The binder covers a mostly helical surface on pyrin domain-containing protein 1 from pit vipers (Crotalinae), where exposed methionines and leucine lie beside acidic and polar side chains. All structures and binding effects described here are computed, and none has been measured.

Target sequence: MSVSVRDYIGKVLRDLTDDEFRRFKANLRDYQVGPGYENIPRGQLQNADALTVSDLLISYYCEDYAMEVASAVLMASNCMPQAQMLLGR

The starting binder is a 118-residue nanobody: QVQLQESGGGLVQAGGSLRLSCAASGTTSSSFFMGWYRQAPGKERELVAGIFSFGGTYYADSVKSRFTISRDNAKNTVYLQMNSLKPEDTAVYYCAAYILFPGISEYWGQGTQVTVSS

Structure prediction before any mutation:
């Protein structure tokens, strides 16, 4: 694949409106992550743009789980078109 | 490659229950996400319920509290328990599986008809 998981997640997140992105970051902060993982701190998410959030997702969760977390949080944030974009990657 | 086989559809009276099953075969990877979509005549296909490999679930608002998705990893099977069925739930239900590696991303079952009579 020529497009990285980081860049693809970032592209999908840039498709969100400002209100949707704010909602996404709030829901990501509170998402119940699996055993052995920690939530991304609020301070790191607060002013992060789409590519920074993608970097954080990869750093905290690695590529496979980051895709799952991003997809689940998009669904929880009522951003179904963008969630389907990630699912069909 | 990956094949999805739905079962459990049929005709049921309003208020009744059905349990759909979707068995996945031909894969060496666990699916990243498995979900049930439905399509009624003249409508677009919609995601009804889904389950992620780490156990997270999604439900459409129209089916919350009535439908439950679950997974049996030993059998590579997901189930959709549909309770308190309404005529509005009448549709063809499709199982879909999304696999992250190696770039093949989605697979669909053939669909199973669910008909809820009043």
């Amino acid at each position: 694949m020529s497009v990285s998981v980081r860049d693809y997640i970032g592209k999908v997140l840039r498709d969100l409106t400002d209100d949707e992105f704010r909602r996404f970051k709030a829901n990501l902060r509170d998402y119940q992550v699996g055993p052995g993982y920690e939530n991304i701190p609020r301070g790191q998410l607060q002013n992060a743009d789409a590519l920074t959030v993608s970097d954080l997702l990869i750093s905290y969760y690695c590529e496979d789980y980051a895709m799952e977390v991003a997809s689940a949080v998009l669904m929880a944030s009522n951003c179904m078109p963008q969630a389907q974009m990630l699912l069909g990657r | 490659q990956v094949q999805l086989q739905e079962s459990g559809g049929g005709l049921v009276q309003a208020g009744g229950s059905l349990r759909l099953s979707c068995a996945a075969s031909g894969t060496t990877s666990s699916s990243f996400f498995m979900g049930w979509y439905r399509q009624a005549p003249g409508k677009e296909r919609e995601l009804v319920a889904g389950i992620f490999s780490f156990g997270g679930t999604y439900y459409a608002d129209s089916v919350k509290s009535r439908f439950t998705i679950s997974r049996d990893n030993a059998k590579n099977t997901v189930y959709l328990q549909m309770n308190s069925l309404k005529p509005e739930d009448t549709a063809v239900y499709y199982c879909a599986a999304y696999i992250l590696f190696p770039g093949i991303s989605e697979y669909w079952g053939q669909g199973t008809q669910v008909t809820v009579s009043s």

Numbering is sequential along each chain, without an antibody scheme. Initially, the binder's CDR1 and CDR2 loops lie against the target helix bearing M67, E68 and M75, while CDR3 reaches M67, L87 and G88. Binder framework residues Y37 and L47 also touch the target. Each variant is built on, and compared with, the best design so far, called the working design.

## Variant 1: F32L

F32 in CDR1 rests against target M67, E68 and L87. Leucine here is classified as affinity-reducing in the prediction, so F32 stays. No reliable pose emerges. Leucine is still hydrophobic, which suggests that the ring's size or flat shape matters.

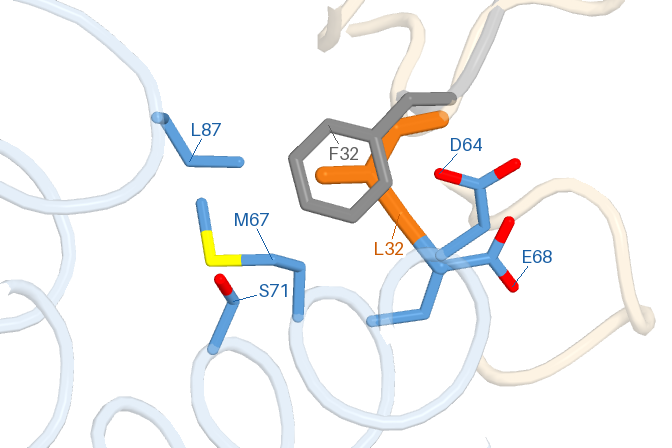
F32L near target M67, E68 and L87, with the old side chain gray, the new one orange and target residues blue. The close-ups each come from a single predicted structure, whose polar contacts are dashed; some don't hold up in repeat predictions, and the text doesn't count them.

## Variant 2: Y58N/L100D/F101R

Binder Y58 covers target M75 and M80, L100 touches M67, and F101 has no steady partner. This variant is a much weaker predicted hit than the working design. Its placement is uncertain. Putting polar groups against methionines is plausibly costly, but no single change can be blamed.

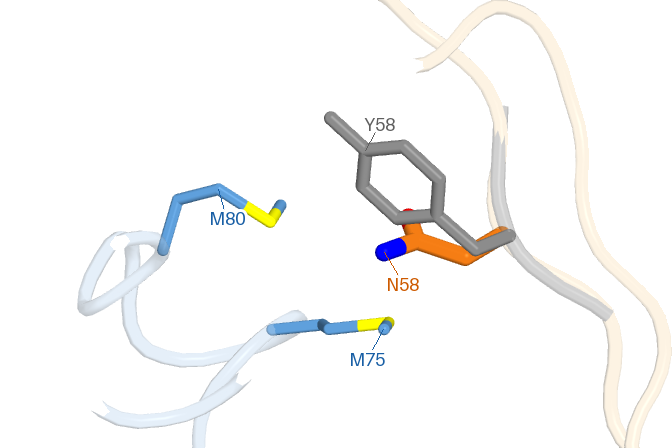
Y58N near target M75 and M80, with the variant laid onto the earlier pose.

## Variant 3: F54I/F101W

F54 in CDR2 lies against target Y65 and E68, and its backbone hydrogen-bonds to E68; F101 has no regular contact. Together the changes are expected to weaken binding. The model cannot place this binder with confidence. Branched isoleucine may fit Y65 less well than a ring, though the bulkier W101 could also be responsible.

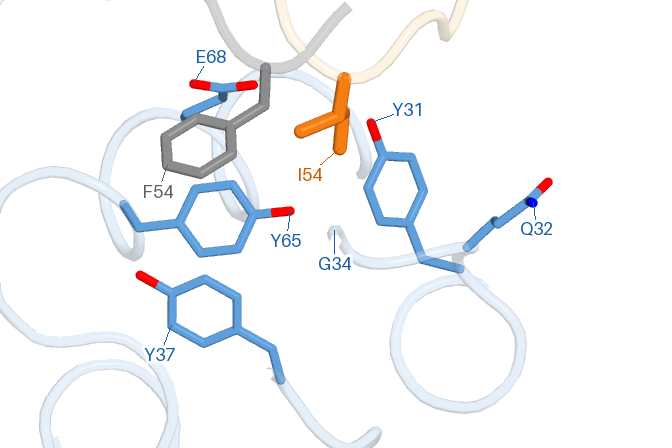
F54I near target Y65 and E68.

## Variant 4: F52L/F101L

Leucine replaces both F101 and F52, whose ring spans target E68, S71, A72 and M75. The pair is predicted to be strongly affinity-reducing. No dependable pose results. Small S71 and A72 leave room for a broad ring against the helix, making F52L the likelier cause.

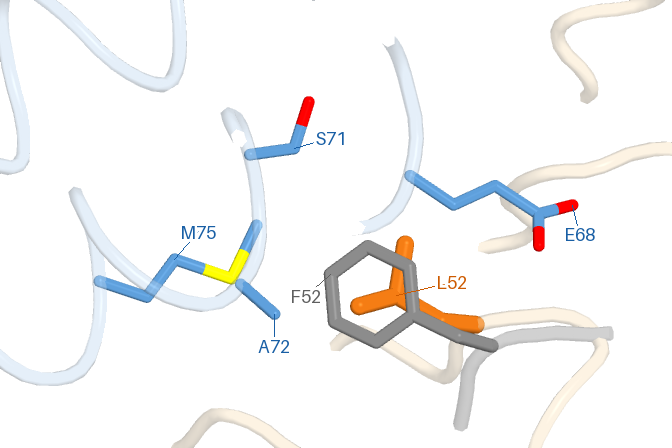
F52L near target E68, S71, A72 and M75.

## Variant 5: T57I/Y98L/S105H

Of these binder residues, only Y98 in CDR3 touches the target steadily, at L87 and G88. The variant is modelled as a weaker hit. Its pose is unresolved, leaving the lost tyrosine a suspect without proof.

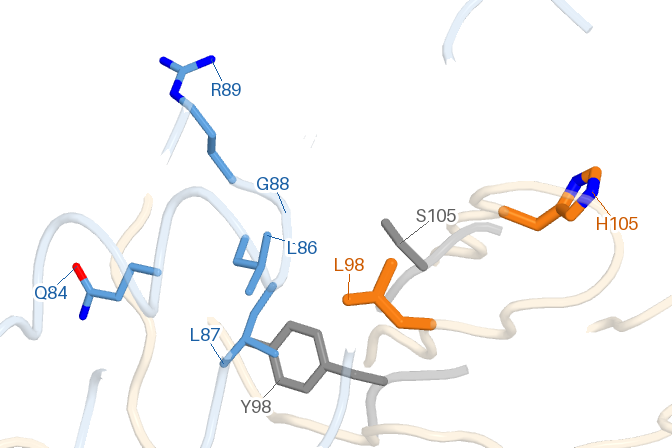
Y98L and S105H near target Q84, L87, G88 and R89.

## Variant 6: S105D

S105 in CDR3 makes no lasting target contact. Aspartate leaves predicted binding about as it is, and is not kept. D105 finds no partner either, so its charge probably sits in solvent.

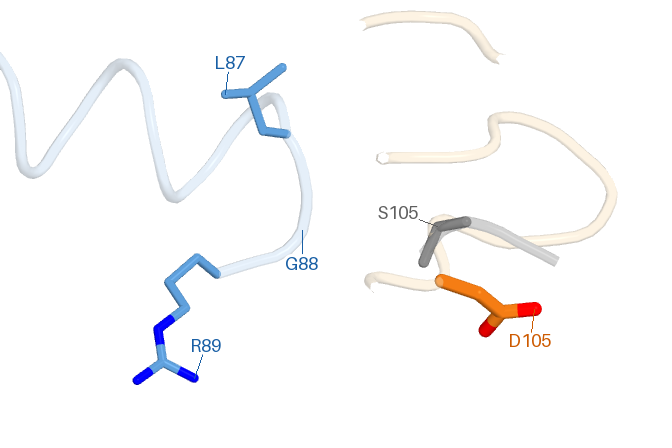
S105D with target L87, G88 and R89.

## Variant 7: Y98L

Binder Y98, which meets target L87 and G88, now changes alone. The computed classification is affinity-reducing. The pose is again uncertain. Leucine may be the wrong shape here, or lack a useful hydroxyl, and it could account for the result of variant 5.

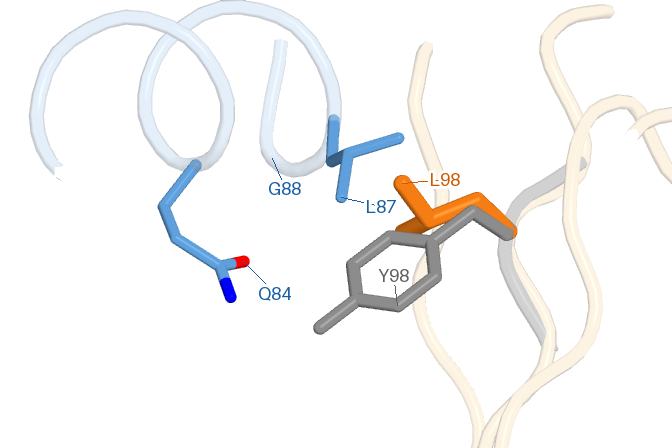
Y98L near target Q84, L87 and G88, with the variant laid onto the earlier pose.

## Variant 8: M34T

Binder M34, at the end of CDR1, has no steady target contact. With threonine, the binder is a far stronger predicted hit and becomes the working design.

T34 stays clear of the target too. Binder I104 gains contact with target L87, while binder Y37 loses its hydrogen bond to Q84. These shifts hardly explain so large a gain. Position 34 usually points into a nanobody's core, so the smaller residue may let the loops settle differently.

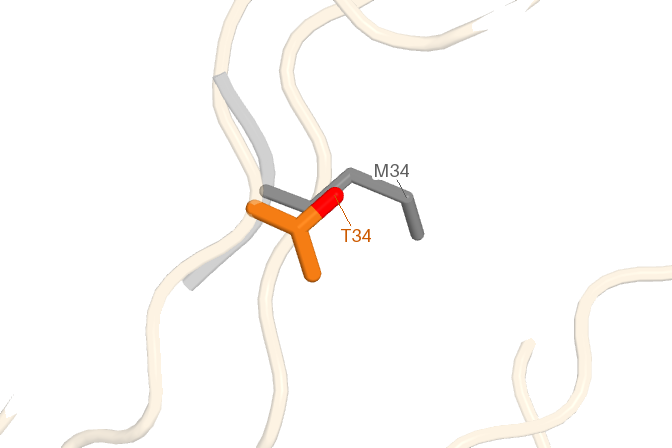
M34T, with no target residue close enough to draw.

## Variant 9: Y98S/I104V

In the working design, Y98 hydrogen-bonds to target Q84 and touches L87, while I104 meets L87 and R89. Shrinking both is predicted to strengthen binding, and both changes carry forward.

S98 still touches L87 and now hydrogen-bonds to its backbone, and V104 nestles against target Y8, L87 and G88. Binder Y37 regains its bond to Q84, and L100 reaches D64. Smaller side chains may let CDR3 sit closer, although their contributions cannot be separated.

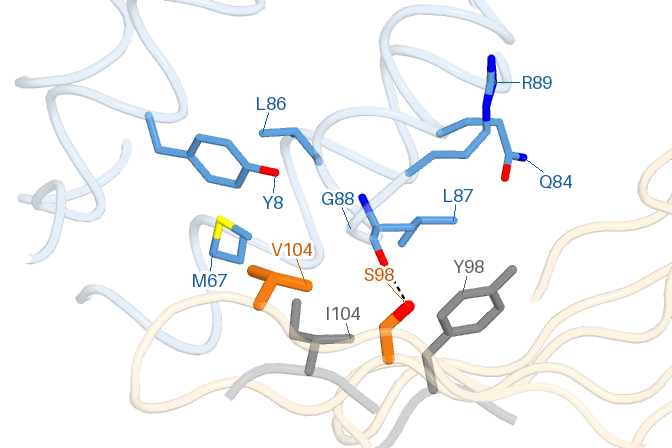
Y98S and I104V near target Y8, Q84, L87, G88 and R89.

## Variant 10: G56K

The backbone of G56 in CDR2 hydrogen-bonds to target E68. Lysine is classified as strongly affinity-reducing in the model. No trustworthy pose is found. Although a positive charge might seem to suit E68, glycine probably permits a turn that presents the backbone to it.

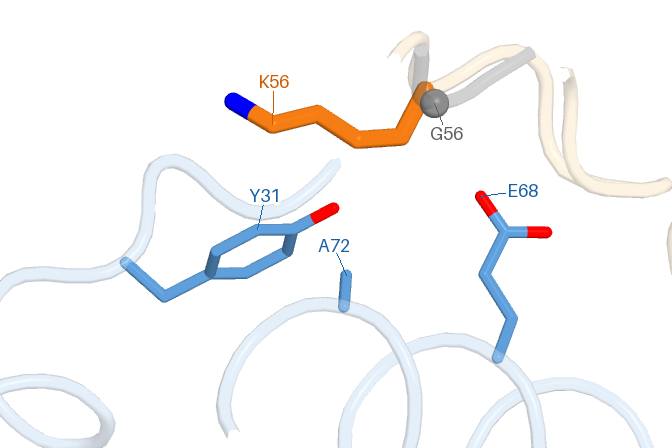
G56K near target Y31, E68 and A72, with the variant laid onto the earlier pose.

## Variant 11: S53D/F54S/L100N

Binder S53 grazes target E68, F54 covers D64, Y65 and E68, and L100 touches D64 and M67. This variant is a weaker predicted hit.

S54 hydrogen-bonds to E68 and N100 to D64, but the packing at both positions disappears, as does the bond from G56. The new bonds apparently cannot repay these losses, and D53 brings a like charge near E68.

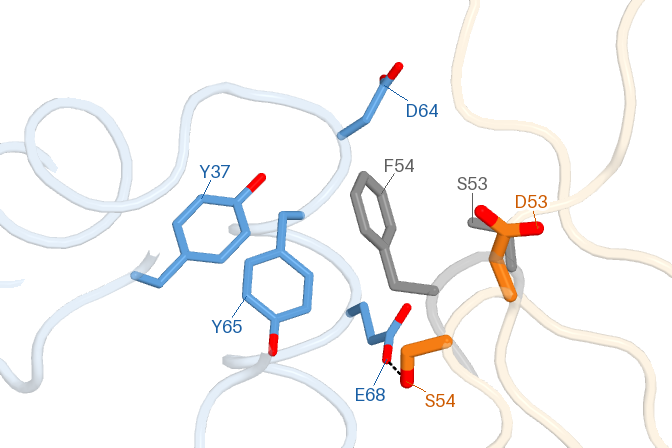
S53D and F54S near target D64, Y65 and E68.

## Variant 12: F52K

Binder F52, lying across target E68, S71, A72 and M75, changes alone. Lysine is expected to weaken binding greatly. The complex has no convincing pose. A flexible, charged chain probably cannot replace the ring's cover of A72 and M75, even with E68 nearby.

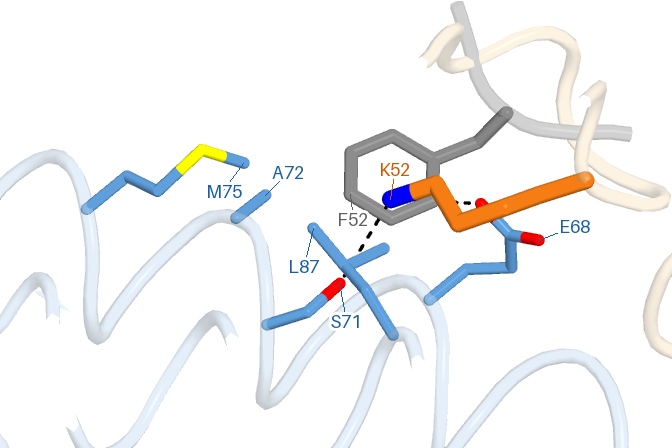
F52K near target E68, S71, A72 and M75.

## Variant 13: F32G/F33W

Binder F32 contacts target M67, E68 and L87, and F33 contacts M75 and L87. The prediction classes this pair as strongly affinity-reducing.

W33 keeps the same partners, but G32 has none. Binder L100 gains L87, while framework Y37 and L47 lose Q84 and M80, respectively. Removing the ring at 32 likely leaves a gap, and tryptophan may also push the framework away.

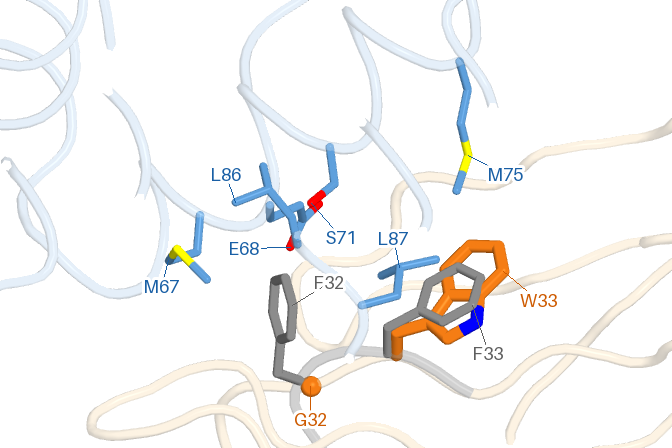
F32G and F33W near target M67, E68, M75 and L87.

## Variant 14: F33L/F101N/E106H

Binder F33 sits on target M75 and L87, F101 brushes E63 and D64, and E106 touches G88. The variant is a far weaker hit by computation. Its binding position is undetermined. Losing the F33 ring or the acid near target R89 could each contribute.

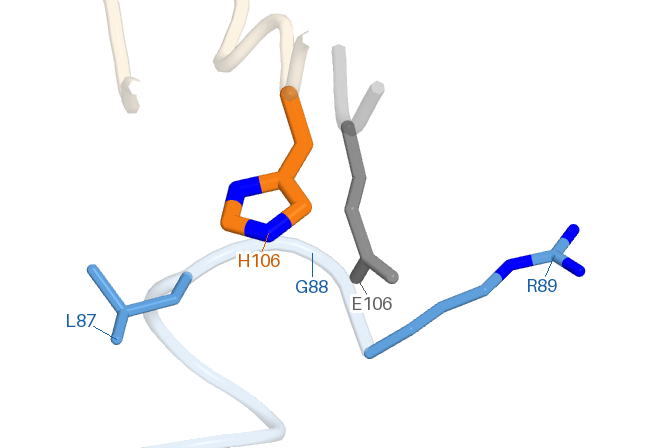
E106H near target L87, G88 and R89.

## Variant 15: S98L/F101G/S105H

Binder S98 bonds to the backbone of target L87, F101 skims E63 and D64, and S105 is free. These changes weaken predicted binding.

The pose shifts. L98 meets target Y8, L86 and L87 without the hydrogen bond, H105 reaches S2, and G101 has no steady contact. Binder F32 leaves L87, F33 leaves M75, and Y37 loses its bond to Q84. The new contacts seem to come at the expense of the central ones.

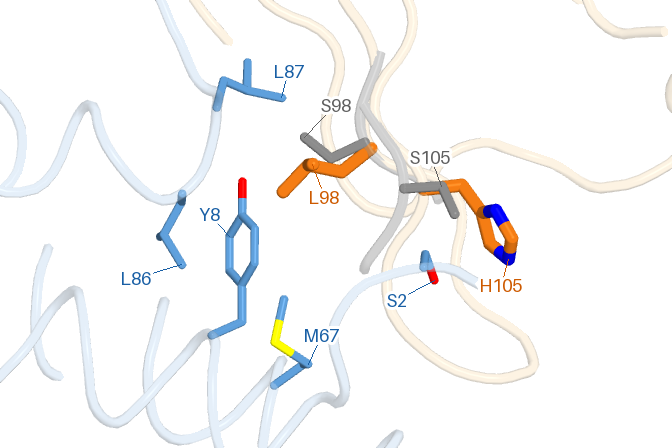
S98L and S105H near target S2, Y8, L86 and L87, with the old binder laid onto the new pose.

## Variant 16: G55Y/G56H/Y58M

In CDR2, G55 lightly touches target E68, G56 hydrogen-bonds to it, and Y58 covers M75 and M80. The combination is modelled as strongly affinity-reducing.

Y55 finds no partner, H56 only grazes target Y31 and A72, and M58 retains just M75. Binder S53 gains a bond to E68, but the bond from position 56 is gone. A distorted turn and an uncovered M80 are both plausible costs.

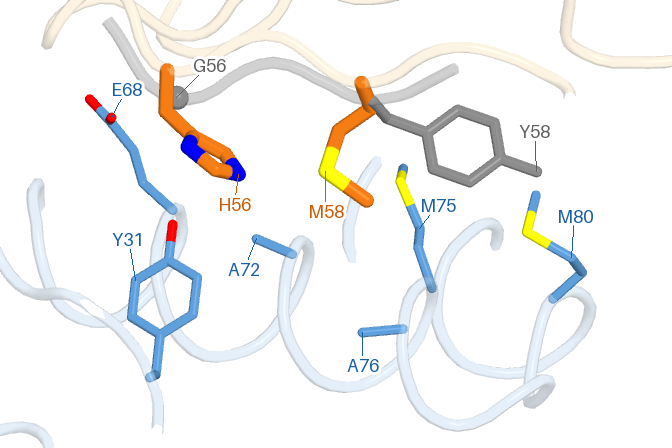
G56H and Y58M near target Y31, E68, A72, M75 and M80.

## Variant 17: F54H/I99T/L100P

Binder F54 lies on target D64, Y65 and E68, I99 has no steady contact, and L100 touches D64 and M67. This variant is a stronger predicted hit and becomes the working design.

H54 preserves the ring's packing and backbone bond while adding a side-chain hydrogen bond to E68. Neither T99 nor P100 holds the target, but binder F101 now rests on target S4 and Y8. Histidine plausibly suits the acidic patch, and proline may redirect CDR3; neither effect is isolated.

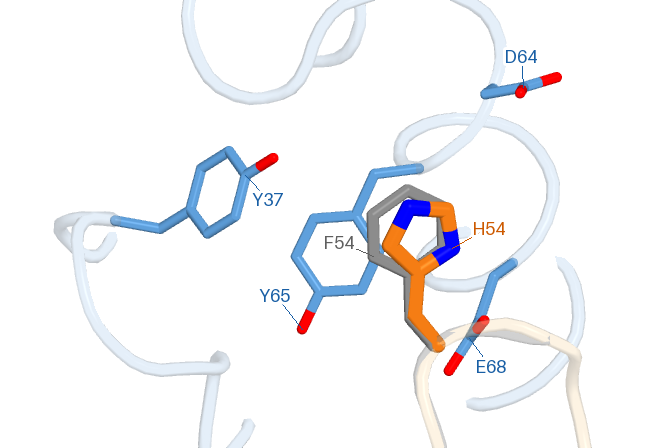
F54H near target D64, Y65 and E68.

## Variant 18: F52H

Histidine now replaces binder F52, which covers target E68, S71, A72 and M75. The change is expected to weaken binding.

H52 hydrogen-bonds to S71 but no longer reaches M75, and binder Y37 loses its bond to Q84. Unlike the acidic surroundings of position 54, this site seems to need a large nonpolar ring.

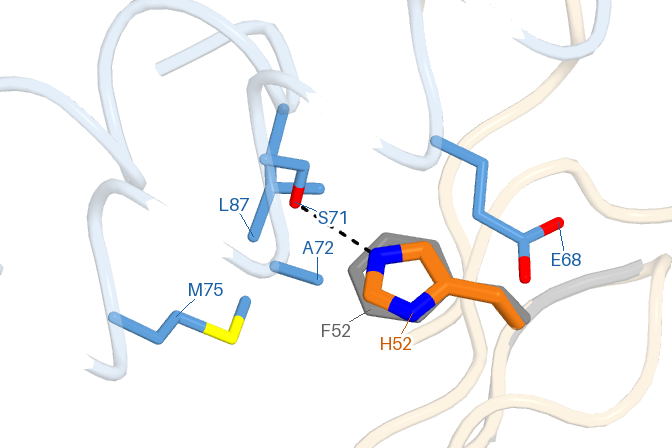
F52H near target E68, S71, A72 and M75.

## Variant 19: G56K

Binder G56, still bonded to target E68, again becomes lysine, now in the newer working design. The predicted effect is affinity-reducing.

K56 leans on target Y31 and gives up the backbone bond. Binder S53 picks up a bond to E68, but H54 loses D64. Both lysine results fit a turn that prefers glycine.

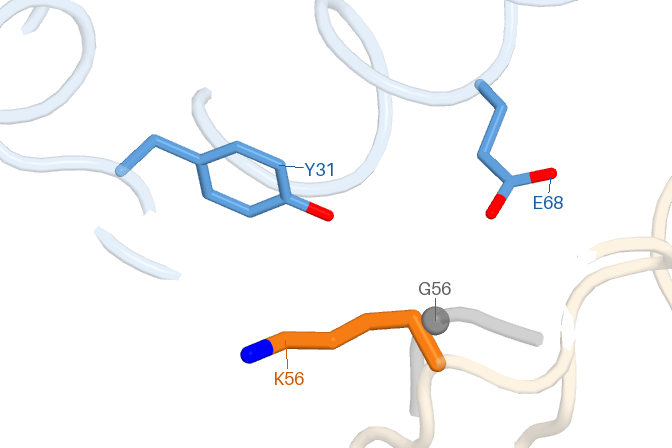
G56K near target Y31 and E68.

## What the target wants

The best design is variant 17, carrying M34T/F54H/Y98S/I99T/L100P/I104V. It has a confidently modelled interface and is predicted to bind far better than the start.

Final sequence: QVQLQESGGGLVQAGGSLRLSCAASGTTSSSFFTGWYRQAPGKERELVAGIFSHGGTYYADSVKSRFTISRDNAKNTVYLQMNSLKPEDTAVYYCAASTPFPGVSEYWGQGTQVTVSS

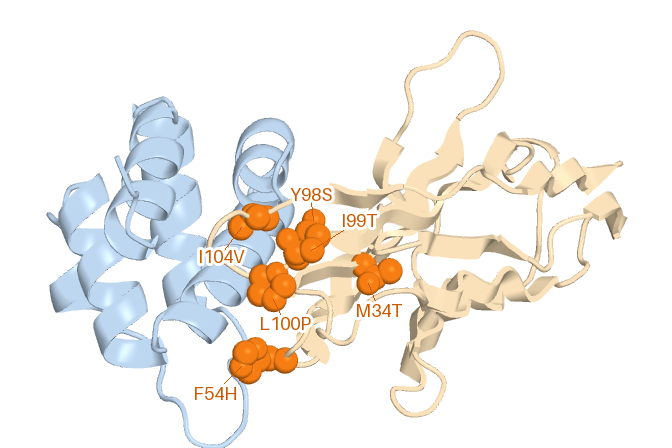
The final complex, with the target pale blue, the binder pale orange and side chains that differ from the start as orange spheres.

The predictions favor aromatic cover of target M67, M75, M80 and L87 by binder F32, F33, F52 and Y58. The evidence is most direct for F32 and F52, since the others change only in combinations. Around target E68, they favor a hydrogen-bonding ring at binder position 54 and glycine at 56.

Near target L87, the preferred design uses small S98 and V104, while P100 accompanies the packing of F101 on target S4, V5 and Y8. At the edges, binder Y37 bonds to Q84, L47 covers M75 and M80, E106 forms a salt bridge with R89, and W108 rests against that arginine. Threonine is favored at 34, apparently acting indirectly.

The predictions argue against leucine at 32 or 98, lysine at 52 or 56, and trading nonpolar cover of the methionines for a hydrogen bond.